The surface covered by this nanobody lay along a strand and the following loop of a Toprim domain-containing protein from Pseudomonadota, with helices on either side. It offered both hydrophobic side chains and exposed backbone groups.

Target sequence: MCHLLKNDKLVQANIGGRKRGCFHIIGDLSDKILICEGFATGASLHEDSGQRVVIAFDAGNLLPVAKNIRDLSPESEIIICGDNDLSGVGQTKAREAALSIGGKILIPPIPGQDWNDVLKGENHNA

Starting nanobody: DVQLVESGGGLVQPGGSLRLSCAASESSGGDLQSAWYRQGPGEQRELVAVIYFPTKIDYADSVKGRFTISRDNAKNMVYLLMSNLRPEDTAVYYCNRNPLGPWGQGTQVTVSS

Predicted starting complex, target first:
């Protein structure tokens, strides 16, 4: 299920019809809103932080999704949780999205990681 | 946008201790993620320690139990307390909030008898 903002109103989109600016939400409204690319990464971020997480599906969609979320939540702290791609694309797209909306970025510390890798790699459940 | 200045390095004997400091020009992003990296002679830069949102801390295996990362958000400071130093800890140490950069000049730590 994919959501899209149209005329400042949240609407559902077709499951197979991913569009620019379409997103999925995990979790209830919270003080911080985390935006990331992948579903698995988003689930891990929500489980770890308890914050609302928004799935953009790919790096190129981070910017339009971030703009839509800022329109829905003008006063919230929005954090773009990007991948640490070896190519640098994930970090660049996350930085662009964050700057466009006055948000912040969060990037895994080791090249090649996404946030799912980081969160699974620690002994958090011990 | 943010400027990061590392300090506190020096020459120390094996088994010694040092406390590195990282001063930031502003708070932007430091409360979400701060990390220390190091680069030894002829080596690639490697992660040493990281503290990130909400309050998670990770260390490289080679420094676990010897190094401690901490931060003081009111002062925009990040610290690395290094204990029981070894010759292989010799490196330039850098702090960062974004692993892509920008990178500061770093602070040299030399562990030698």
């Amino acid at each position: 299920m994919c959501h899209l903002l149209k005329n400042d109103k949240l609407v559902q989109a077709n499951i197979g019809g991913r569009k620019r600016g379409c997103f999925h939400i995990i979790g209830d409204l919270s003080d911080k809103i985390l935006i990331c690319e992948g579903f698995a990464t988003g689930a891990s971020l929500h489980e770890d932080s308890g914050q609302r997480v928004v799935i953009a599906f790919d790096a190129g969609n981070l910017l339009p999704v971030a703009k839509n979320i800022r329109d829905l939540s003008p006063e919230s702290e929005i954090i773009i949780c990007g991948d640490n791609d070896l190519s640098g694309v994930g970090q660049t797209k996350a930085r662009e999205a964050a700057l466009s909306i006055g948000g912040k970025i969060l990037i895994p510390p080791i090249p090649g990681q996404d946030w799912n890798d980081v969160l699974k790699g620690e002994n958090h459940n011990a | 946008d943010v400027q990061l200045v590392e300090s506190g390095g020096g020459l120390v004997q094996p088994g010694g201790s040092l406390r590195l400091s990282c001063a930031a020009s502003e708070s932007s992003g430091g409360d979400l993620q701060s990390a220390w990296y190091r680069q030894g002679p002829g080596e690639q830069r490697e992660l040493v320690a990281v503290i990130y949102f909400p309050t998670k801390i990770d260390y490289a295996d080679s420094v676990k139990g010897r190094f401690t990362i901490s931060r003081d958000n009111a002062k925009n400071m990040v610290y690395l307390l290094m204990s029981n130093l070894r010759p292989e800890d010799t490196a330039v140490y850098y702090c960062n909030r974004n692993p892509l950069g920008p990178w500061g000049q770093g602070t040299q730590v030399t562990v030698s008898s």

Residues are numbered sequentially along each chain, without an antibody scheme. Every structure and every effect on binding described here came from computation, not experiment.

At the start, binder Q33 in CDR1 and Y37 in the framework hydrogen-bonded to the backbone of target I107 and P109, respectively. Binder L47, V50 and P99 surrounded target P109. Each design was compared with the baseline, the best design up to that point.

## Design 1: P54->K and L100->N

Binder P54 in CDR2 grazed target D48, and L100 in CDR3 rested against target Q91. The substitutions enhanced predicted affinity, and both entered the baseline.

N100 hydrogen-bonded to target Q91, and binder N98 gained hydrogen bonds to the backbone of target I105 and I107. K54 only brushed target D48 and S49. An amide plausibly suited the polar glutamine better than leucine did, although neither substitution was tested alone.

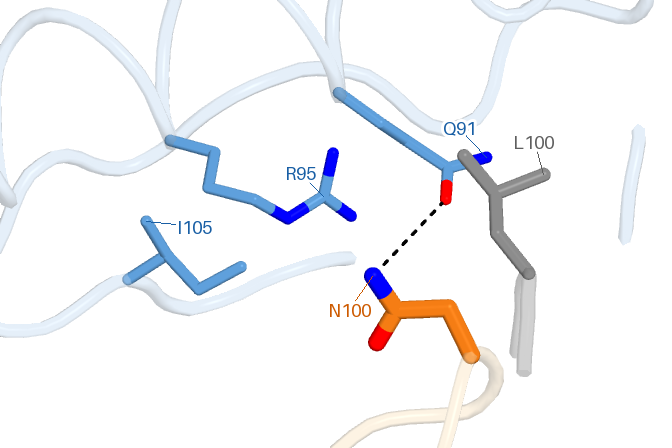
L100->N near target Q91, R95 and I105, with the old side chain gray, the new one orange and target residues blue. Here and below, any dashes link polar atoms that lie close in one sampled model; the text counts only contacts that most of the models share.

## Design 2: S28->P and N100->R

Binder S28 in CDR1 lightly touched target K104, while N100 hydrogen-bonded to target Q91. Following the substitutions, predicted binding was greatly reduced.

No reliable pose emerged. Arginine may have been too long for the site, or proline may have constrained CDR1.

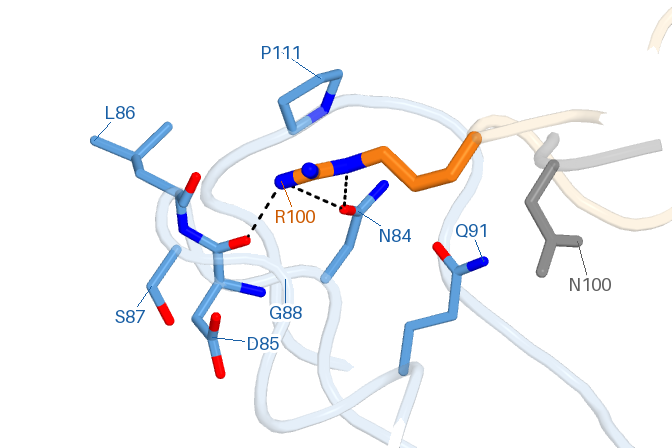
N100->R near target N84, D85 and Q91.

## Design 3: D58->T and Y59->F

In CDR2, binder D58 grazed target N123, and Y59 had no lasting contact. Predicted affinity was roughly maintained relative to the baseline, and neither substitution was kept.

Neither new residue engaged the target steadily, suggesting that both positions were peripheral.

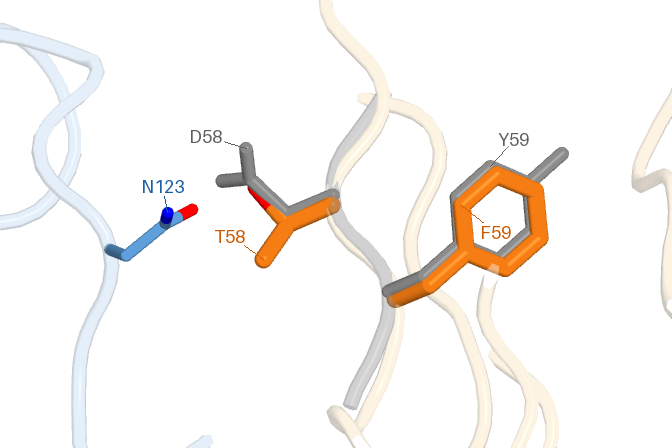
D58->T and Y59->F with target N123.

## Design 4: F53->M and D58->A

Binder F53 in CDR2 nestled among target L45, D48, S49, W115 and L119, while D58 brushed target N123. The variant was predicted to perform worse than the baseline.

M53 kept those neighbours except target L45, and A58 still grazed target N123. Flexible methionine perhaps filled the helical patch less well than a ring.

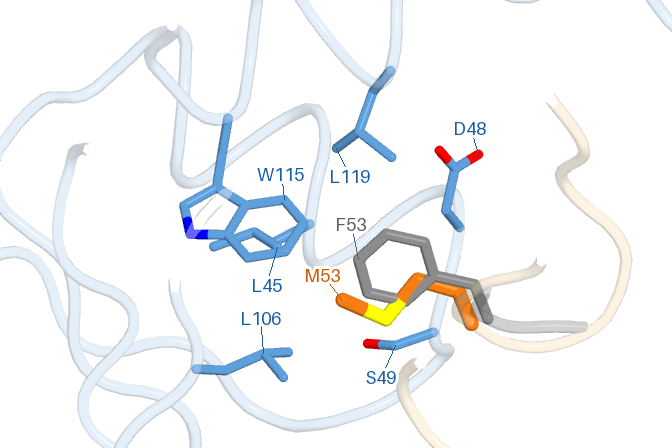
F53->M among target L45, D48, S49, W115 and L119.

## Design 5: P99->I and N100->S

Binder P99 in CDR3 lay against target I107, P108 and P109, and N100 hydrogen-bonded to target Q91. The substitutions sharply reduced predicted affinity.

The binder could not be placed with confidence. Losing proline may have loosened CDR3, and serine may have been too short to reach target Q91.

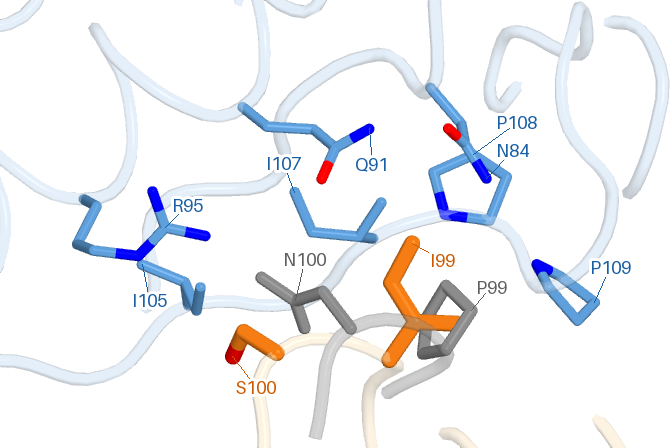
P99->I and N100->S near target Q91, I107, P108 and P109.

## Design 6: S28->E and P99->M

Binder S28 skimmed target K104, and P99 sat on the target loop from I107 to P109. Following these substitutions, modelled binding was much weaker.

The pose was uncertain. Methionine is nonpolar but lacks proline's ring, so shape may have mattered more here than hydrophobicity, though E28 could also have contributed.

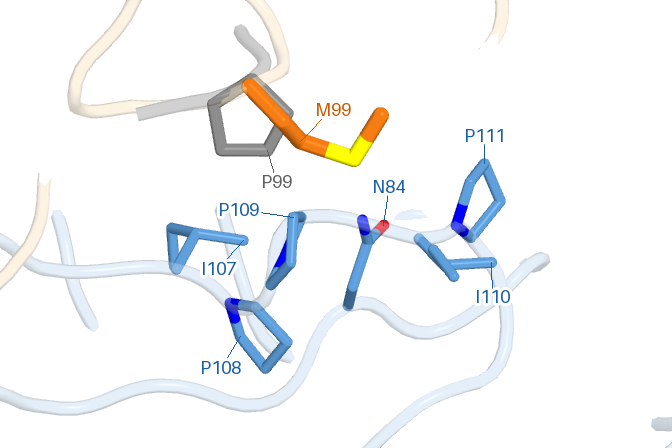
P99->M beside target I107, P108 and P109.

## Design 7: D31->T and P99->D

Binder D31 in CDR1 formed a salt bridge with target K32, and P99 contacted target I107 through P109. Relative to the baseline, predicted affinity decreased steeply.

No dependable pose was found. The pair removed a salt-bridging charge and put a carboxylate at a nonpolar contact, either of which could have been costly.

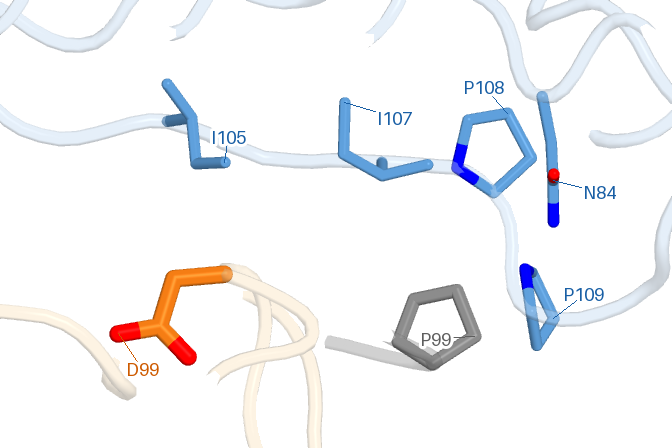
P99->D overlaid on the earlier pose, near target I107, P108 and P109.

## Design 8: D31->Y and L32->T

Binder D31 paired with target K32, while binder L32 leaned on target K32, I79 and L106. The variant was predicted to outperform the baseline and replaced it.

The pose shifted. Y31 hydrogen-bonded to target Q91 and lay against target I105. T32 contacted target K104 and hydrogen-bonded to the target I105 backbone through both its main chain and its hydroxyl. Binder G30 also bonded backbone to backbone with target I105, while binder F53 lost contact with target D48, S49 and W115.

CDR1 thus appeared to pair with the edge of the target strand. Threonine favors extended backbones and may have helped, but the gain belonged to the substitutions jointly.

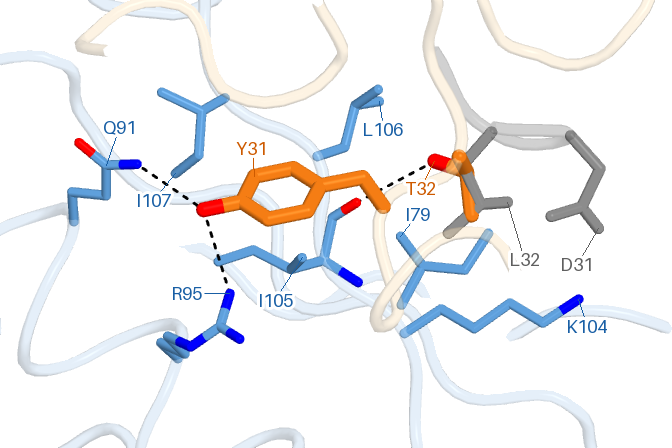
D31->Y and L32->T near target Q91, K104 and I105, with the old binder overlaid on the new pose.

## Design 9: N98->D and P99->V

Binder N98 now hydrogen-bonded to target Q91, and P99 still covered target I107 through P109. The substitutions greatly reduced computed affinity.

No pose was trustworthy. Valine may not have reproduced proline's turn, and the aspartate side chain lacked asparagine's hydrogen-bond donor.

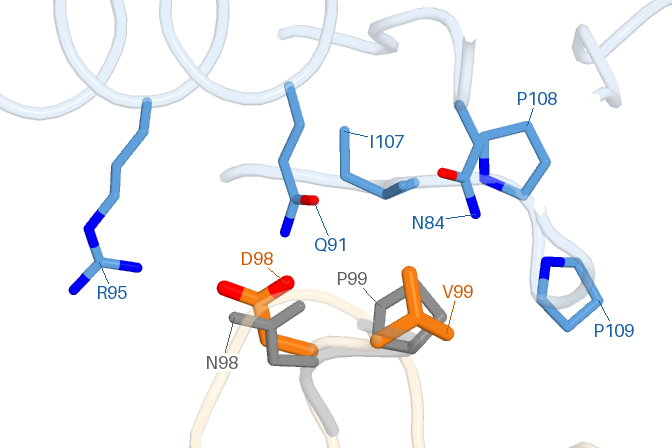
N98->D and P99->V overlaid on the earlier pose, near target Q91, I107 and P109.

## Design 10: Q33->M and F53->D

Binder Q33 contacted target L106 and I107 and hydrogen-bonded to the latter's backbone. Binder F53 touched target L45 and L106. Following the substitutions, predicted binding was strongly reduced.

M33 touched target L106 and P109 but lost the hydrogen bond. D53 formed a salt bridge with target K32, yet approached the negative charge of target E77. That bridge apparently could not offset the repulsion and the lost contacts.

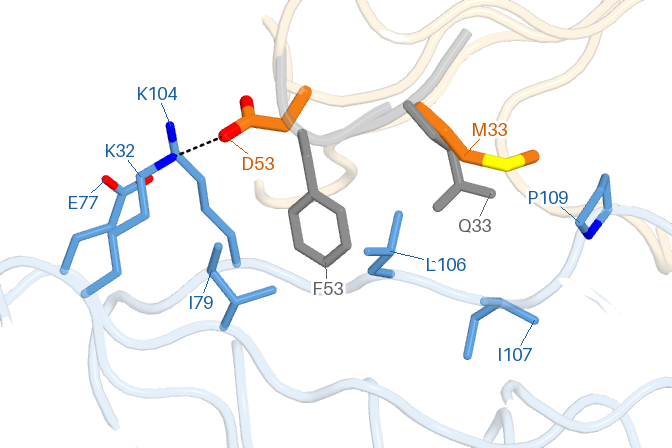
Q33->M and F53->D near target K32, E77, L106 and I107.

## Design 11: T32->Y and P99->W

Binder T32 touched target K104 and bonded to the target I105 backbone, while P99 met target I107 through P109. Expected affinity fell far below that of the baseline.

The binder had no clear placement. Large aromatic rings probably crowded positions that lay close to the target backbone.

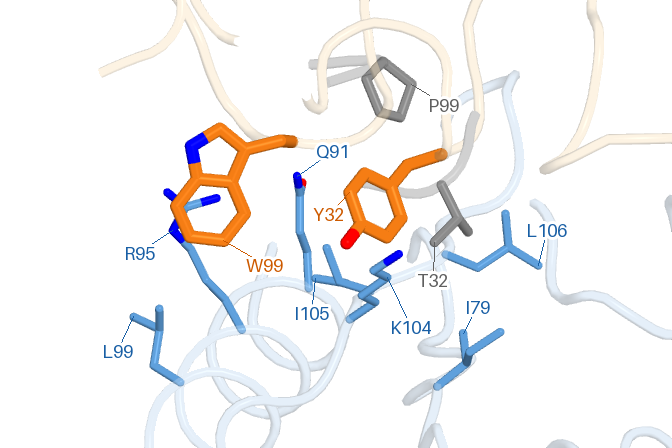
T32->Y and P99->W overlaid on the earlier pose, near target Q91, K104 and I105.

## Design 12: T32->L and N100->F

Binder T32 engaged target K104 and I105, and N100 hydrogen-bonded to target N84 and Q91. The variant was predicted to perform far worse than the baseline.

Its pose remained unresolved. Both new side chains lacked hydrogen-bonding groups, a likely handicap at these polar contacts.

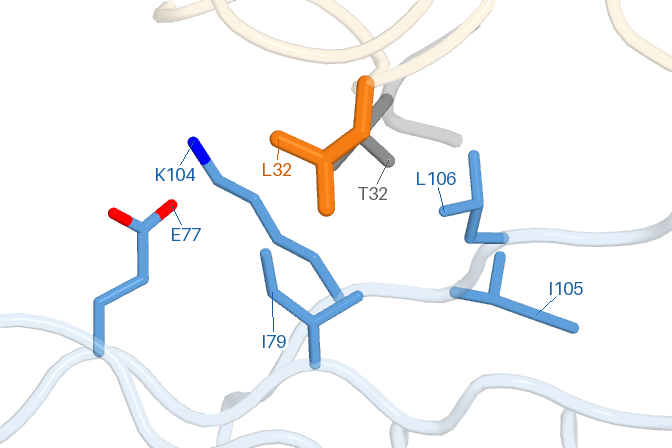
T32->L overlaid on the earlier pose, near target I79, K104 and I105.

## Design 13: G29->D and F53->Y

Binder G29 in CDR1 grazed target R95, and F53 rested on target L45 and L106. The substitutions enhanced modelled affinity and were carried into the baseline.

Y53 hydrogen-bonded to target D48 while contacting target S49 and L106. Binder Y52 gained contact with target P109, and binder P99 lost target P108. Tyrosine plausibly suited this mixed surface by combining a ring with a hydroxyl. D29 only brushed target R95, though their opposite charges may have helped.

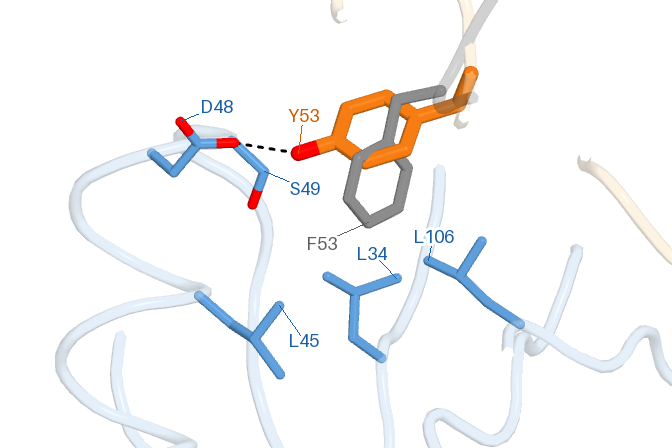
F53->Y among target L45, D48, S49 and L106.

## Design 14: T32->L and Y53->F

Binder T32 touched target I79 and K104 and paired with the target I105 backbone. Binder Y53 hydrogen-bonded to target D48. Following the substitutions, computed binding was greatly reduced.

No convincing pose resulted. Both residues had been tolerated in earlier baselines, so this arrangement may have depended on threonine's shape, tyrosine's hydroxyl or both.

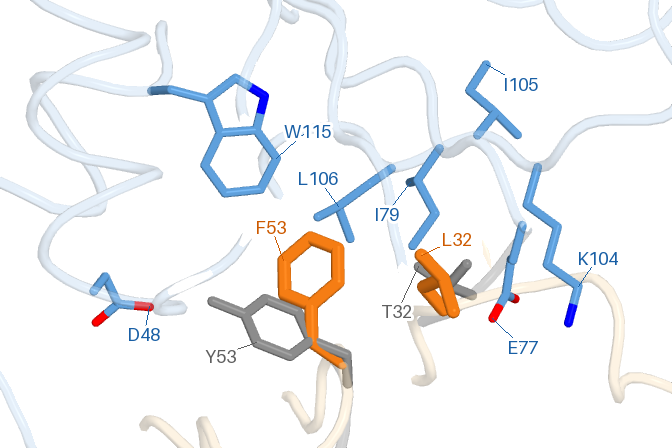
T32->L and Y53->F overlaid on the earlier pose, near target D48, K104 and I105.

## Design 15: Y52->V and N100->L

Binder Y52 in CDR2 spanned target L106, P109, W115 and V118, and N100 bonded to target N84 and Q91. Predicted affinity decreased sharply from the baseline.

The complex could not be modelled reliably. Valine was probably too small for the hydrophobic patch, and leucine offered no replacement for the amide's hydrogen bonds.

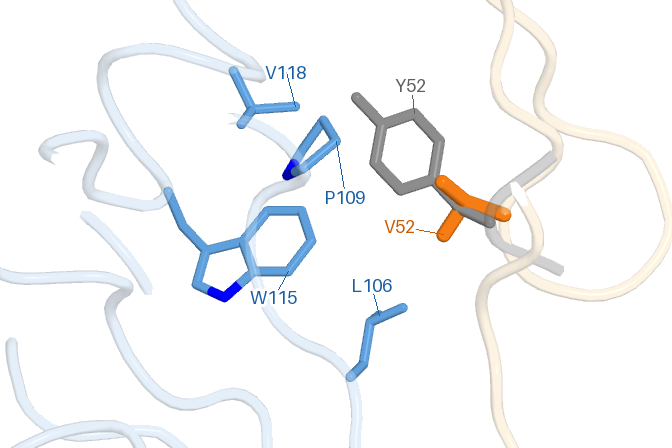
Y52->V overlaid on the earlier pose, near target L106, P109, W115 and V118.

## Design 16: D29->L and Y53->F

Binder D29 skimmed target R95, while Y53 bonded to target D48 and touched target S49 and L106. In the prediction, the variant fared much worse than the baseline.

The binder moved, and L29 made no lasting contact. F53 settled among target residues including L34, L45, W115 and L119, and its backbone bonded to target D48. However, binder G30 and Y31 lost their hold on target I105, and T32 left target K104. Broader packing in CDR2 apparently did not compensate for disturbing the strand pairing.

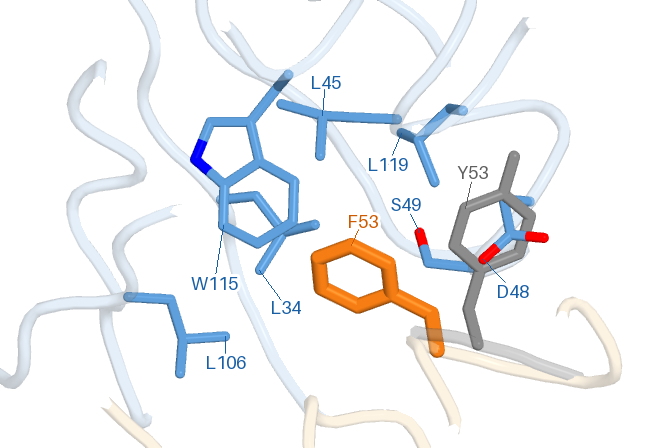
Y53->F near target L45, D48 and W115, with the old binder overlaid on the new pose.

## Design 17: D29->L and T32->L

Binder D29 lightly touched target R95, and T32 lay against target I79, K104 and the I105 backbone. The substitutions severely reduced predicted affinity.

There was no reliable pose to explain the loss, but the leucines may have distorted CDR1.

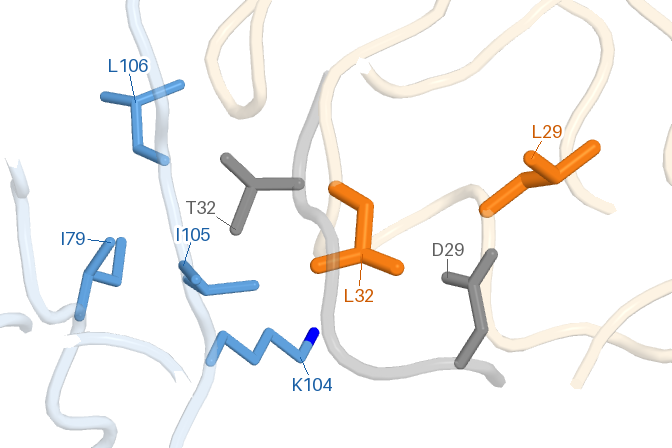
D29->L and T32->L overlaid on the earlier pose, near target I79, K104 and I105.

## Design 18: T32->L and R97->Q

Binder T32 engaged target I79, K104 and I105, whereas R97 in CDR3 had no persistent target contact. Following the substitutions, modelled binding was much reduced.

In a shifted pose, L32 only grazed target K104 and L106. Binder E26 and D29 formed salt bridges with target K104 and K32, respectively, but binder G30 and Y31 lost their contacts with target I105. The charge pairs seemed a poor exchange for strand pairing, although an indirect effect of Q97 remained possible.

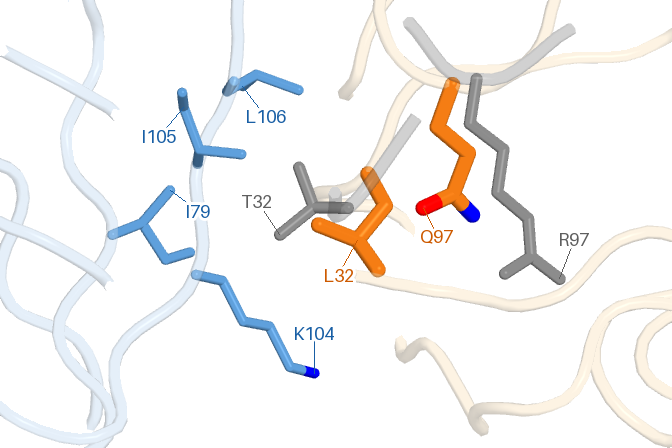
T32->L and R97->Q with target I79, K104, I105 and L106.

## Design 19: T32->Y and P99->Y

Binder T32 met target I79, K104 and I105, and P99 rested on target I107 and P109. Against the baseline, predicted affinity decreased greatly.

No pose could be assigned confidently. As in design 11, aromatic bulk may have prevented a close approach.

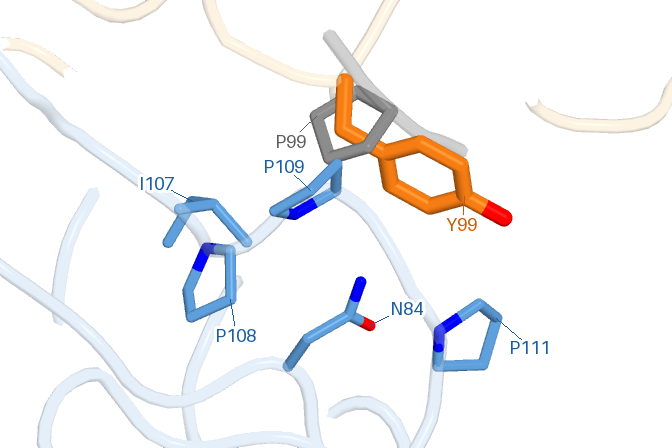
P99->Y near target I107, P108 and P109.

## What the predictions favored

Design 13 was the best overall, carrying G29->D, D31->Y, L32->T, F53->Y, P54->K and L100->N. Its predicted binding was far better than that of the starting nanobody, and its interface was modelled with moderate confidence.

Final nanobody: DVQLVESGGGLVQPGGSLRLSCAASESSDGYTQSAWYRQGPGEQRELVAVIYYKTKIDYADSVKGRFTISRDNAKNMVYLLMSNLRPEDTAVYYCNRNPNGPWGQGTQVTVSS

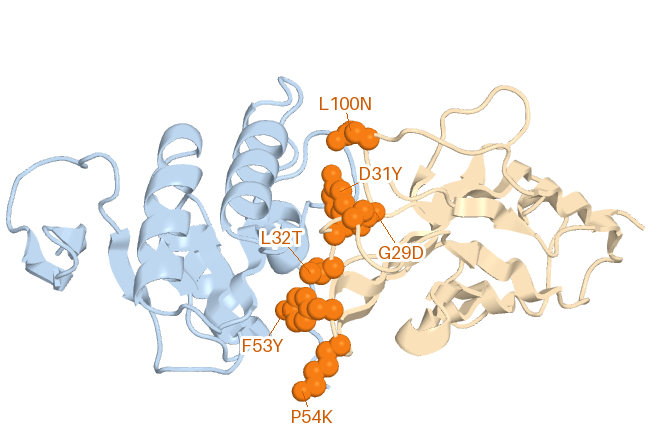
The whole final complex, with the target pale blue, the binder pale orange and side chains that differ from the start as orange spheres.

The predictions favored a binder that followed the target's exposed backbone. Binder G30 and T32 paired with target I105, Y31 lay against it, and Q33 and Y37 extended the hydrogen bonding to target I107 and P109. Nonpolar binder L47, V50 and P99 enclosed target P109, while the ring of Y52 covered target L106, W115 and V118. At the margins, polar groups were preferred: binder Y53 hydrogen-bonded to target D48, K56 formed a salt bridge with it, and N100 bonded to target N84 and Q91.

Because substitutions came in pairs, each positional preference remained an inference. The predictions favored a compact threonine at binder position 32, a rigid proline at 99, a small amide at 100 and tyrosines at 52 and 53. They argued against enlarging position 32, replacing P99, stripping hydrogen-bonding groups from positions 33, 53 or 100, and trading strand pairing for extra packing or salt bridges elsewhere.